The target is a gamma-glutamylcyclotransferase family protein: MHHVFVYGTLRKEQTNAHYMQSAICIADKAWTYGKLFDTNEGYPAMTYSSEEKVYGEVYEVNDDILSKLDELEEYTGNAETDLYDRITQTVYVADREIEAYVYLAQDKNMLKKVIISGDWLKYQQGK

The starting antibody Fv, with heavy (HC) and light (LC) chains each numbered sequentially: VH: EVQLVESGGGLVQPGGSLRLSCAASGFERNVGTYSWVRQAPGKGPEWVANIMSRTGFTHYVDSVKGRFTISRDNAKNSLYLQMNSLRAEDTAVYYCARLRLPSNYFAYWGQGTLVTVSS VL: DIQMTQSPSSLSASVGDRVTVTCRASEFVNFSLNWYQQKPGKAPKVLIYAADNLASGVPSRFSGSGSGTDFTLTISSLQPEDFATYYCQQNFLGRVTFGQGTKLEIK

Modelled complex:
């Protein structure tokens, strides 16, 4: 079993939420250090930041679900072809810290527009 | 330079079977999510099935479940649709397509192959 | 399944006109709405994805808007090559459906 922090299209009521259908949501309000961007491709991407926050959800997933998420996010471990990199990072939930996988932008050209709130759902509401 | 080319269409009787092929020239092997999308004469497109190349994960429209099977041969960089128990309403041009993920749109299309199901 | 209803089913316009086509989903689809152009004898070609993102190589006279259930495709200055049928397509939660199409005829 793995913990995954999701901040974009995998979140509840987002276009790819069905990938998480059989996963266990262990936190529906979480954040991690990072900077969030609109890719102008219909999905967000984040980079690491020690100063800013990205908001999302934490799920517990098995190996089968993780493999599908890696394929959706185009992560193989090959930086030349991957869309996202998958790293382990501390995620903060109300009264605890969780080590979770986070998908970070692999190519800085994806980073089109800063999302100041750090929250993809809030950003979409203002569209 | 990338290209999707369908083949294997033709005339078949109701209840028959047919196998469509799609060559995915120029696309990286073992990568991508591919689809079959069909269009009956004078109608809008209808999505039929998806397959993820690495996991082999598939989704089907309800009307074809149990009758059609999408598959992929990563070594040949080819996509297939096995169609069994064909019905008149399966008559359509069948397109091979490649999705752009995670935004989920059909970024590349072949030119289609015609399947006619008629007595 | 989520049904997609397009309006109008057909229209005629002159070169240089501004045209709009609408698409209504029977259920909430958030921003998960794409637009395609199809010319006779050809496969569809993506124009707009995720409601308002212009696909690569598509002229800037095309634009999309909307969210939830109501969506619009706009062509700001119609060109002779824009005569075609236009389809909307939703992809919310992995279930794909297309509209019935809008045929655009150019005078």
């Amino acid at each position: 079993m793995h913990h995954v922090f999701v901040y974009g299209t995998l979140r509840k009521e987002q276009t790819n939420a069905h990938y998480m259908q059989s996963a266990i949501c262990i936190a529906d309000k979480a954040w991690t250090y990072g900077k969030l961007f609109d890719t102008n491709e219909g999905y967000p991407a984040m980079t690491y930041s020690s100063e800013e926050k990205v908001y999302g959800e934490v799920y517990e997933v098995n190996d089968d679900i993780l493999s599908k998420l890696d394929e959706l996010e185009e992560y193989t471990g090959n930086a030349e072809t991957d869309l996202y990199d998958r790293i382990t990072q501390t995620v903060y939930v109300a009264d605890r810290e969780i080590e979770a996988y986070v998908y970070l932008a692999q190519d800085k050209n994806m980073l089109k527009k800063v999302i100041i709130s750090g929250d993809w759902l809030k950003y979409q509401q203002g569209k | 330079e990338v290209q999707l080319v369908e083949s294997g269409g033709g005339l078949v009787q109701p209840g028959g079977s047919l196998r469509l092929s799609c060559a995915a020239s120029g696309f990286e092997r073992n990568v991508g999510t591919y689809s079959w999308v069909r269009q009956a004469p004078g109608k809008g497109p209808e999505w039929v099935a998806n397959i993820m190349s690495r996991t082999g994960f598939t989704h089907y429209v309800d009307s074809v479940k149990g009758r059609f099977t999408i598959s992929r041969d990563n070594a040949k960089n080819s996509l297939y649709l096995q169609m069994n128990s064909l019905r008149a309403e399966d008559t359509a041009v069948y397109y091979c397509a490649r999705l752009r993920l995670p935004s989920n749109y059909f970024a590349y299309w072949g030119q289609g192959t015609l399947v006619t199901v008629s007595s | 399944d989520i049904q997609m209803t397009q309006s109008p089913s057909s229209l005629s316009a002159s070169v240089g006109d501004r045209v709009t086509v609408t698409c209504r989903a029977s259920e909430f689809v958030n921003f998960s709405l794409n637009w395609y152009q199809q010319k006779p004898g050809k496969a569809p070609k993506v124009l707009i994805y995720a409601a308002d993102n212009l696909a690569s190589g598509v002229p800037s006279r095309f634009s999309g808007s909307g969210s939830g259930t109501d969506f619009t495709l706009t062509i700001s200055s119609l060109q002779p090559e824009d005569f075609a049928t236009y389809y909307c397509q939703q992809n919310f939660l992995g279930r794909v459906t297309f509209g019935q199409g809008t045929k655009l005829e150019i005078k």

Every structure and binding outcome here comes from prediction, not measurement.

## Step 1: HC P102K

What's the likely effect of HC P102K? Likely a gain in binding, and the variant becomes the parent. In CDR-H3, proline rests against target Tyr43 and Leu72. Lysine keeps that packing, reaches target Tyr84 and forms a salt bridge with target Glu73, though a backbone hydrogen bond to target Asn16 drops out here. A long, positively tipped side chain seems to suit this partly hydrophobic, partly acidic site.

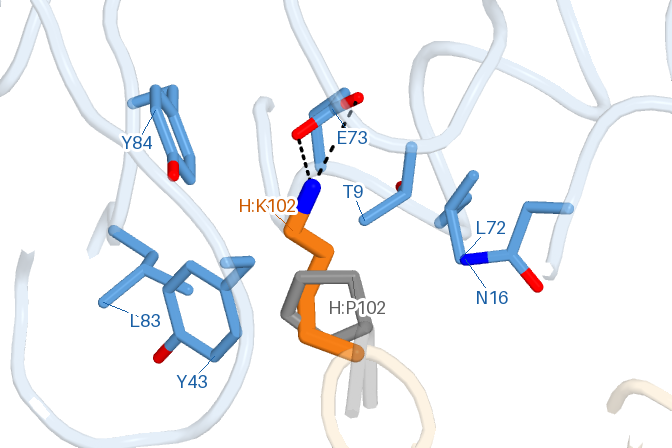
HC P102K, with the old side chain gray, the new one orange, and target residues including Tyr43, Glu73 and Tyr84 blue. The close-ups each come from a single predicted structure, whose polar contacts are dashed; the discussion ignores those that don't recur across predictions.

## Step 2: HC R54K and F57I

Does HC R54K with F57I improve binding? No, a regression is predicted, so the parent stays. In CDR-H2, lysine still meets target Glu71 but loses arginine's hydrogen bond to the target Tyr75 backbone. Isoleucine, like phenylalanine, lies against target Lys68. Lysine's shorter reach may be responsible, but the mutations are not separated.

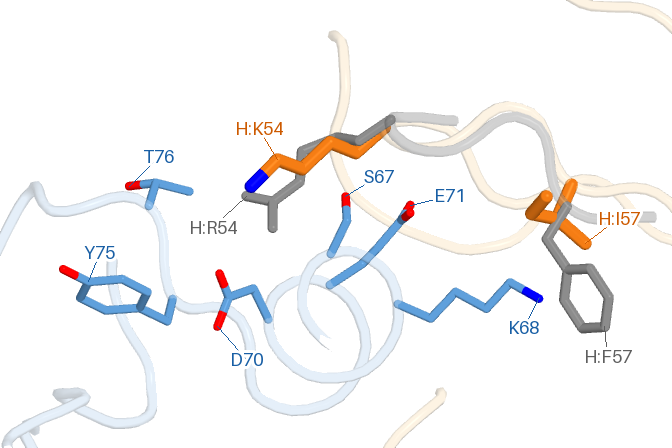
HC R54K and F57I near target Lys68, Glu71 and Tyr75.

## Step 3: HC L101I and LC A50L

Would HC L101I with LC A50L disrupt binding? Yes, predicted binding falls sharply, and both are dropped. HC residue 101 shifts from target Leu72 to Glu74, while LC Leu50 presses against target Gly42, which alanine only grazed. LC Phe92 also loses contact with target Gln14 and Thr15, suggesting that the new shapes disturb the wider fit.

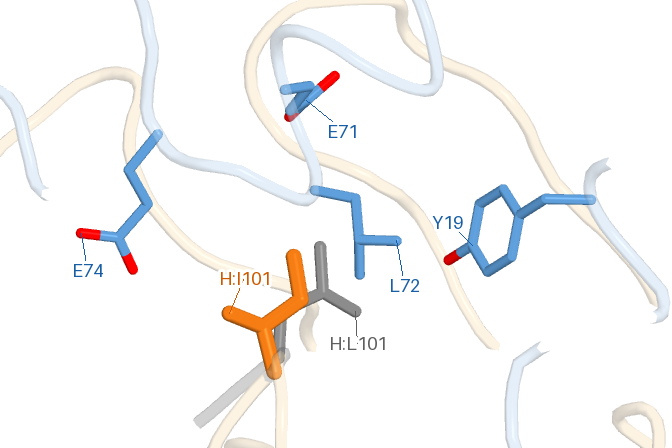
HC L101I near target Leu72 and Glu74.

## Step 4: LC S32A and F92I

Does the variant with LC S32A and F92I hold the target more tightly? Seemingly not; its modelled grip loosens greatly, and the parent stands. LC Ser32 hydrogen-bonds to target Thr15, and LC Phe92 covers target Glu13, Gln14 and Thr15. Removing the hydroxyl and the ring plausibly undermines this patch, but the variant cannot be placed reliably.

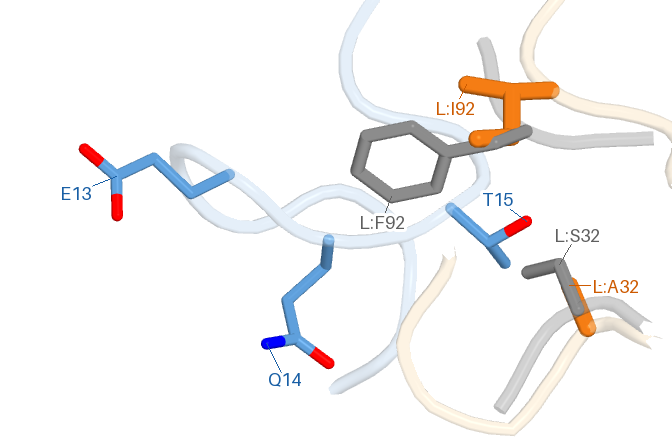
LC S32A and F92I laid onto the parent's pose, beside target Glu13, Gln14 and Thr15.

## Step 5: LC S32N and F92Q

Suppose LC S32N and F92Q were present. Would the antibody become a poorer binder? Yes, a far poorer one by prediction, so neither is kept. Asparagine preserves the hydrogen bond to target Thr15, while glutamine trades the ring's broad packing for a hydrogen bond to the target Glu13 backbone. Added polar contacts apparently fail to compensate.

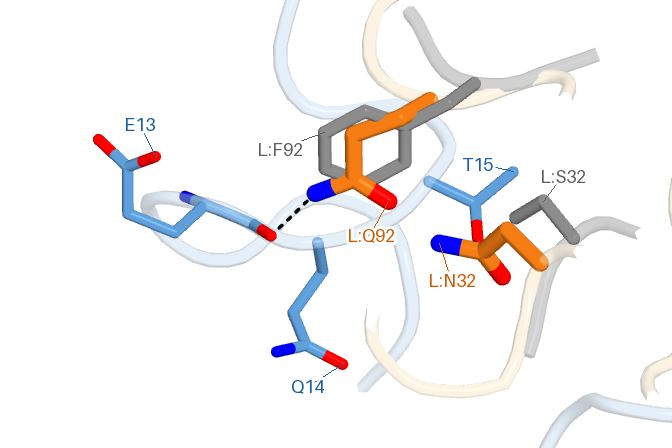
LC S32N and F92Q beside target Glu13, Gln14 and Thr15.

## Step 6: HC T55V and LC N91D

Would you expect HC T55V with LC N91D to loosen the hold? No, the pair tightens it in the model, giving a new parent. Valine loses threonine's side-chain hydrogen bond to target Glu71 but keeps the backbone bond and the packing against target Ser67 and Lys68. LC Asp91 bonds to target Thr15 through its side chain, where asparagine used its backbone. Elsewhere, HC Arg29 gains a salt bridge with target Glu74. Neither mutation can take sole credit.

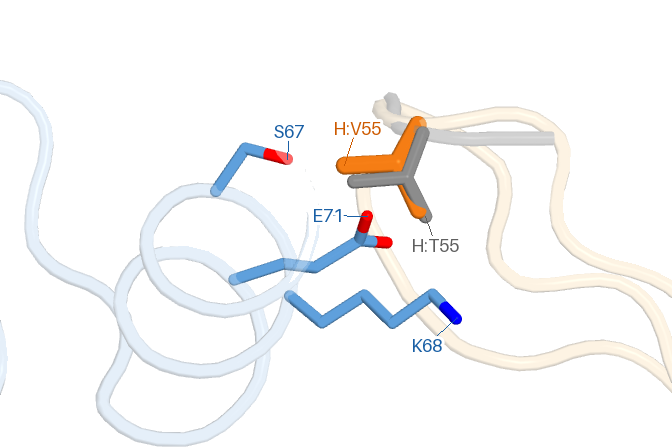
HC T55V near target Ser67, Lys68 and Glu71.

## Step 7: HC K102W and LC L93Y

What's the likely effect of HC K102W with LC L93Y? Likely a large loss in binding, so the parent stays. Tryptophan adds contact with target Leu83 but replaces the salt bridge to target Glu73 with a hydrogen bond. Tyrosine leaves target His18 for Glu13. The lost charge may outweigh the new contacts, though either mutation could contribute.

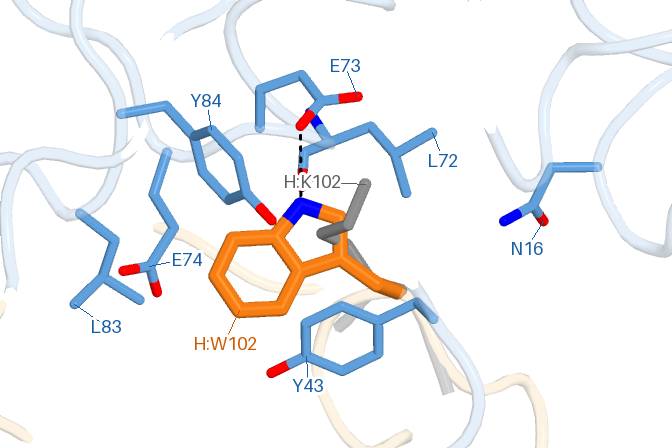
HC K102W among target Tyr43, Glu73, Leu83 and Tyr84.

## Step 8: HC V55G and LC S32N

Does HC V55G with LC S32N represent an improvement? No, a large computed regression, and both are discarded. Glycine gives up valine's steady contacts with the target helix at Ser67, Lys68 and Glu71. Asparagine still bonds to target Thr15, but LC Asp91 and Phe92 lose their hold on that residue, perhaps through crowding.

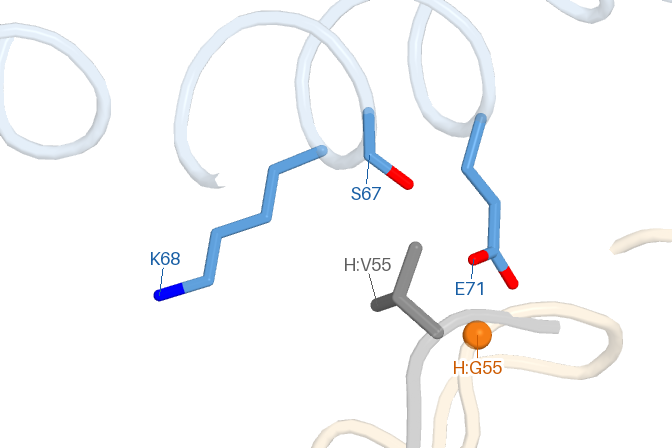
HC V55G near target Ser67, Lys68 and Glu71.

## Step 9: HC K102F

Would HC K102F disrupt binding? Yes, predicted binding is severely disrupted, so lysine stays. No trustworthy pose emerges, leaving the new contacts unknown. Phenylalanine cannot form a salt bridge with target Glu73, and this lone mutation suggests that hydrophobic bulk is no substitute for lysine's charge and flexibility.

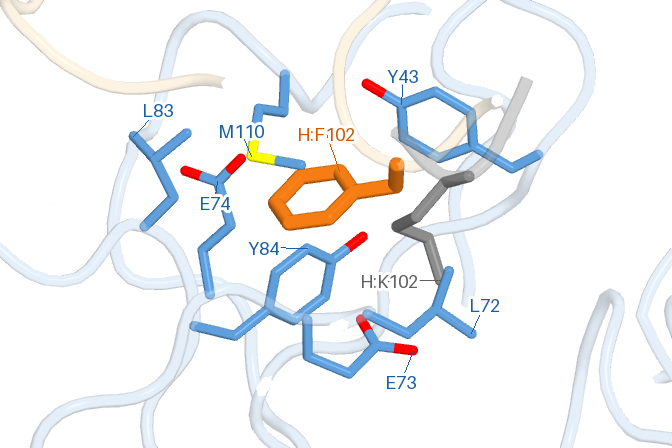
HC K102F with target Tyr43, Leu72, Glu73 and Tyr84.

## Step 10: HC F57G and LC G94Y

Does the variant with HC F57G and LC G94Y hold on more tightly? Seemingly not; its predicted grip is far looser, and the parent remains. HC F57G removes the ring lying against target Lys68, while LC G94Y adds bulk where the backbone bonds to target His18. Either could hurt, and the pose is too uncertain to tell.

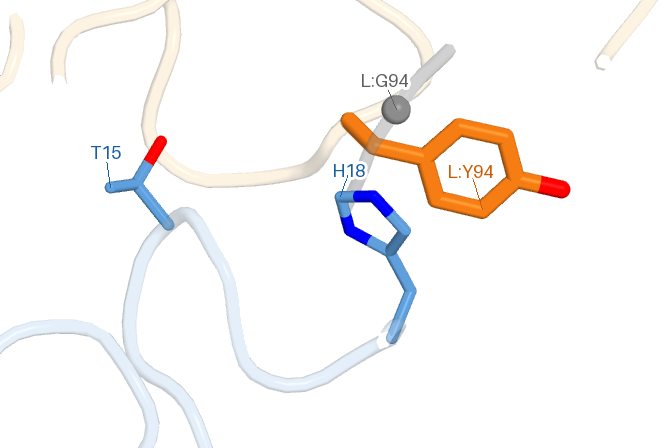
LC G94Y with target Thr15 and His18.

## Step 11: LC F31L and D91A

Suppose LC F31L and D91A were present. Would this be a poorer binder? Yes, it is predicted to be, so neither carries forward. Leucine only brushes target Gln124, where phenylalanine packed, and alanine cannot make aspartate's hydrogen bond to target Thr15. HC Arg100 also loses a salt bridge with target Glu41. Each loss may contribute.

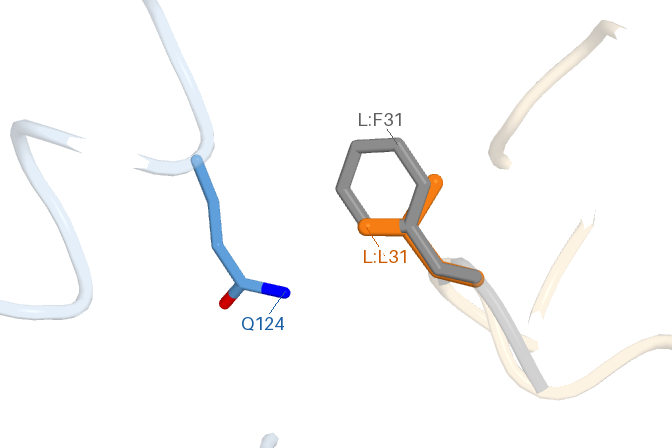
LC F31L beside target Gln124.

## Step 12: HC G32A and LC N53I

Would you expect HC G32A with LC N53I to loosen the hold? No, the modelled hold tightens, and this becomes the parent. HC residue 32 hardly meets target Glu71 before or after. In CDR-L2, asparagine only skims target Asn40, Glu41 and Gly42, whereas isoleucine settles against Glu41, although HC Arg100 loses its salt bridge there. The added packing may help, as might alanine stiffening its loop.

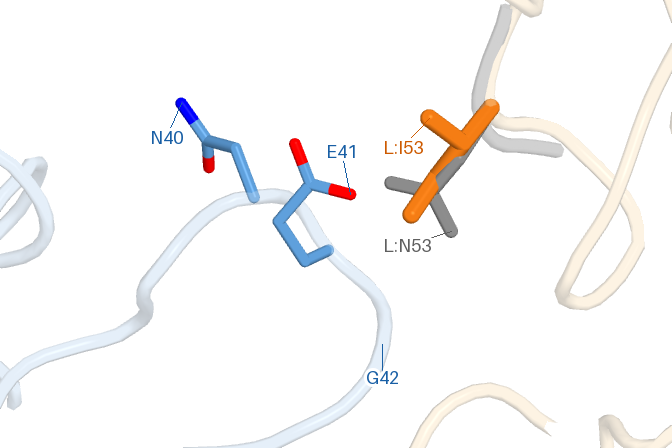
LC N53I beside target Asn40, Glu41 and Gly42.

## Step 13: HC V31I and L101R

What's the likely effect of HC V31I with L101R? Likely no real change, so the parent is retained. Isoleucine touches target Glu71 as valine did, and arginine adds a salt bridge to target Glu74. That glutamate already pairs with HC Arg29, which may limit the value of another positive charge.

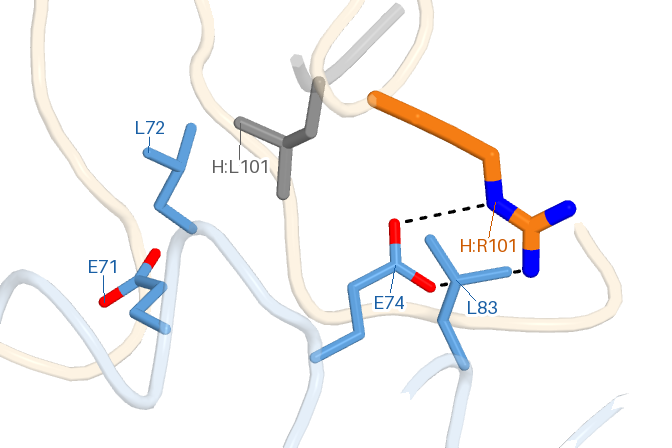
HC L101R near target Glu71, Leu72 and Glu74.

## Step 14: HC R54L and F57Y

Does HC R54L with F57Y improve binding? No; predicted binding is neither better nor worse, and the parent stays. Leucine keeps the contacts with target Glu71 but loses the bond to target Tyr75. Tyrosine keeps a ring against target Lys68, and HC Ser53 gains a bond to target Glu71. The Tyr75 bond thus looks dispensable, hinting that step 2 may have suffered more from losing the ring.

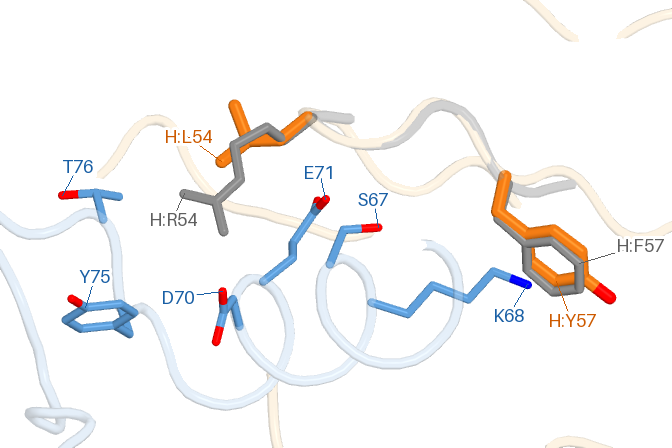
HC R54L and F57Y near target Lys68, Glu71 and Tyr75.

## Step 15: HC K102P

Would HC K102P disrupt binding? Yes, computed binding drops steeply, and lysine is kept. Proline retains the backbone bond to target Asn16, which the parent also makes, and still meets target Tyr43 and Leu72. It misses target Glu73 and Tyr84, supporting the idea that lysine's advantage lies in reaching them.

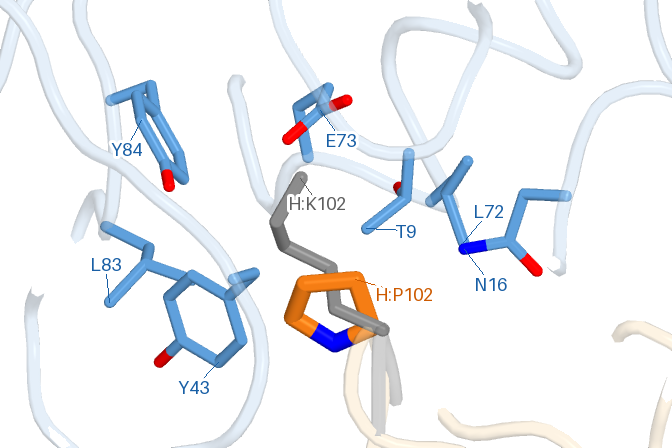
HC K102P among target Asn16, Tyr43, Glu73 and Tyr84.

## Step 16: LC F92Y

Does the LC F92Y variant hold on more tightly? Seemingly not; its modelled grip stays similar, and phenylalanine remains. Tyrosine still covers target Glu13 and Thr15, exchanging contact with target Gln14 for a hydrogen bond to the Glu13 backbone. Glutamine makes that bond too in step 5, so the ring is probably what matters.

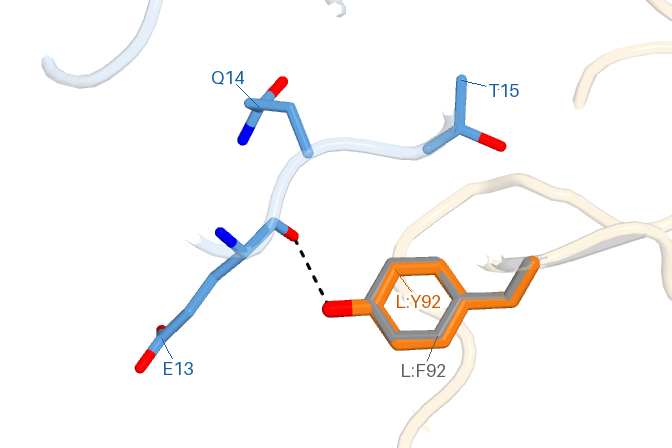
LC F92Y beside target Glu13, Gln14 and Thr15.

## Step 17: HC S53A and LC F31P

Suppose HC S53A and LC F31P were present. Would the antibody bind more poorly? Yes, far more poorly by prediction, and both are rejected. Alanine preserves the backbone bond to target Glu71, but proline loses phenylalanine's packing against target Gln124 and Lys127. LC Asp91 also releases target Thr15. Proline may reshape CDR-L1, though its effect is not isolated.

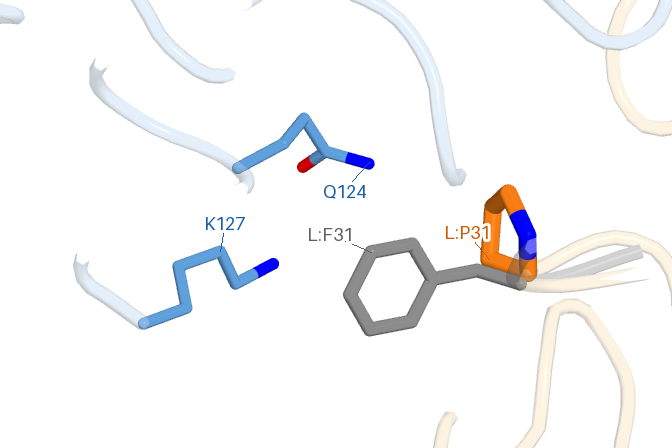
LC F31P near target Gln124 and Lys127.

## What the target wants

The best design carries HC G32A, T55V and P102K with LC N53I and N91D, and is predicted to bind far better than the start, with a confidently modelled interface.

Its sequence: VH: EVQLVESGGGLVQPGGSLRLSCAASGFERNVATYSWVRQAPGKGPEWVANIMSRVGFTHYVDSVKGRFTISRDNAKNSLYLQMNSLRAEDTAVYYCARLRLKSNYFAYWGQGTLVTVSS VL: DIQMTQSPSSLSASVGDRVTVTCRASEFVNFSLNWYQQKPGKAPKVLIYAADILASGVPSRFSGSGSGTDFTLTISSLQPEDFATYYCQQDFLGRVTFGQGTKLEIK

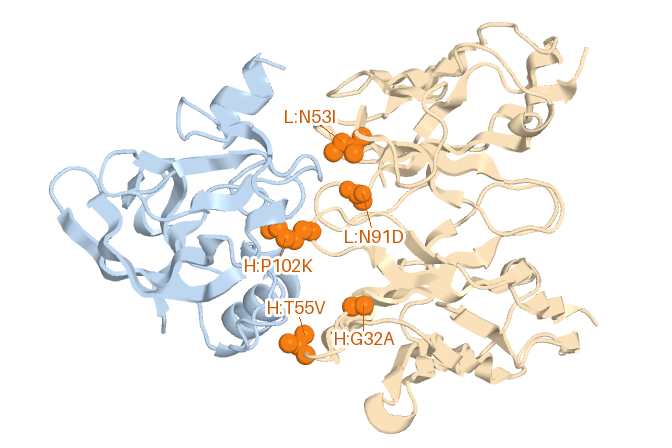
The final complex, with the target pale blue, the binder pale orange, and side chains that differ from the start as orange spheres.

The predictions most clearly favor lysine at HC 102, lying along target Tyr43, Leu72 and Tyr84 and pairing with target Glu73. They also accept either phenylalanine or tyrosine at LC 92, over the target loop from Glu13 to Thr15.

Paired mutations give more tentative guidance. Along the target helix bearing Lys68 and Glu71, the predictions favor CDR-H2 backbone hydrogen bonds, valine at HC 55 and an aromatic ring at HC 57. Around target Thr15 they favor small hydrogen-bonding partners, LC Ser32 and Asp91. LC Phe31 against target Gln124 and Lys127, and LC Ile53 against target Glu41, add packing.

They disfavor proline or aromatic residues at HC 102, and variants that strip rings from contact positions or cut packing side chains back to glycine. An extra hydrogen bond or salt bridge does not by itself ensure better predicted binding.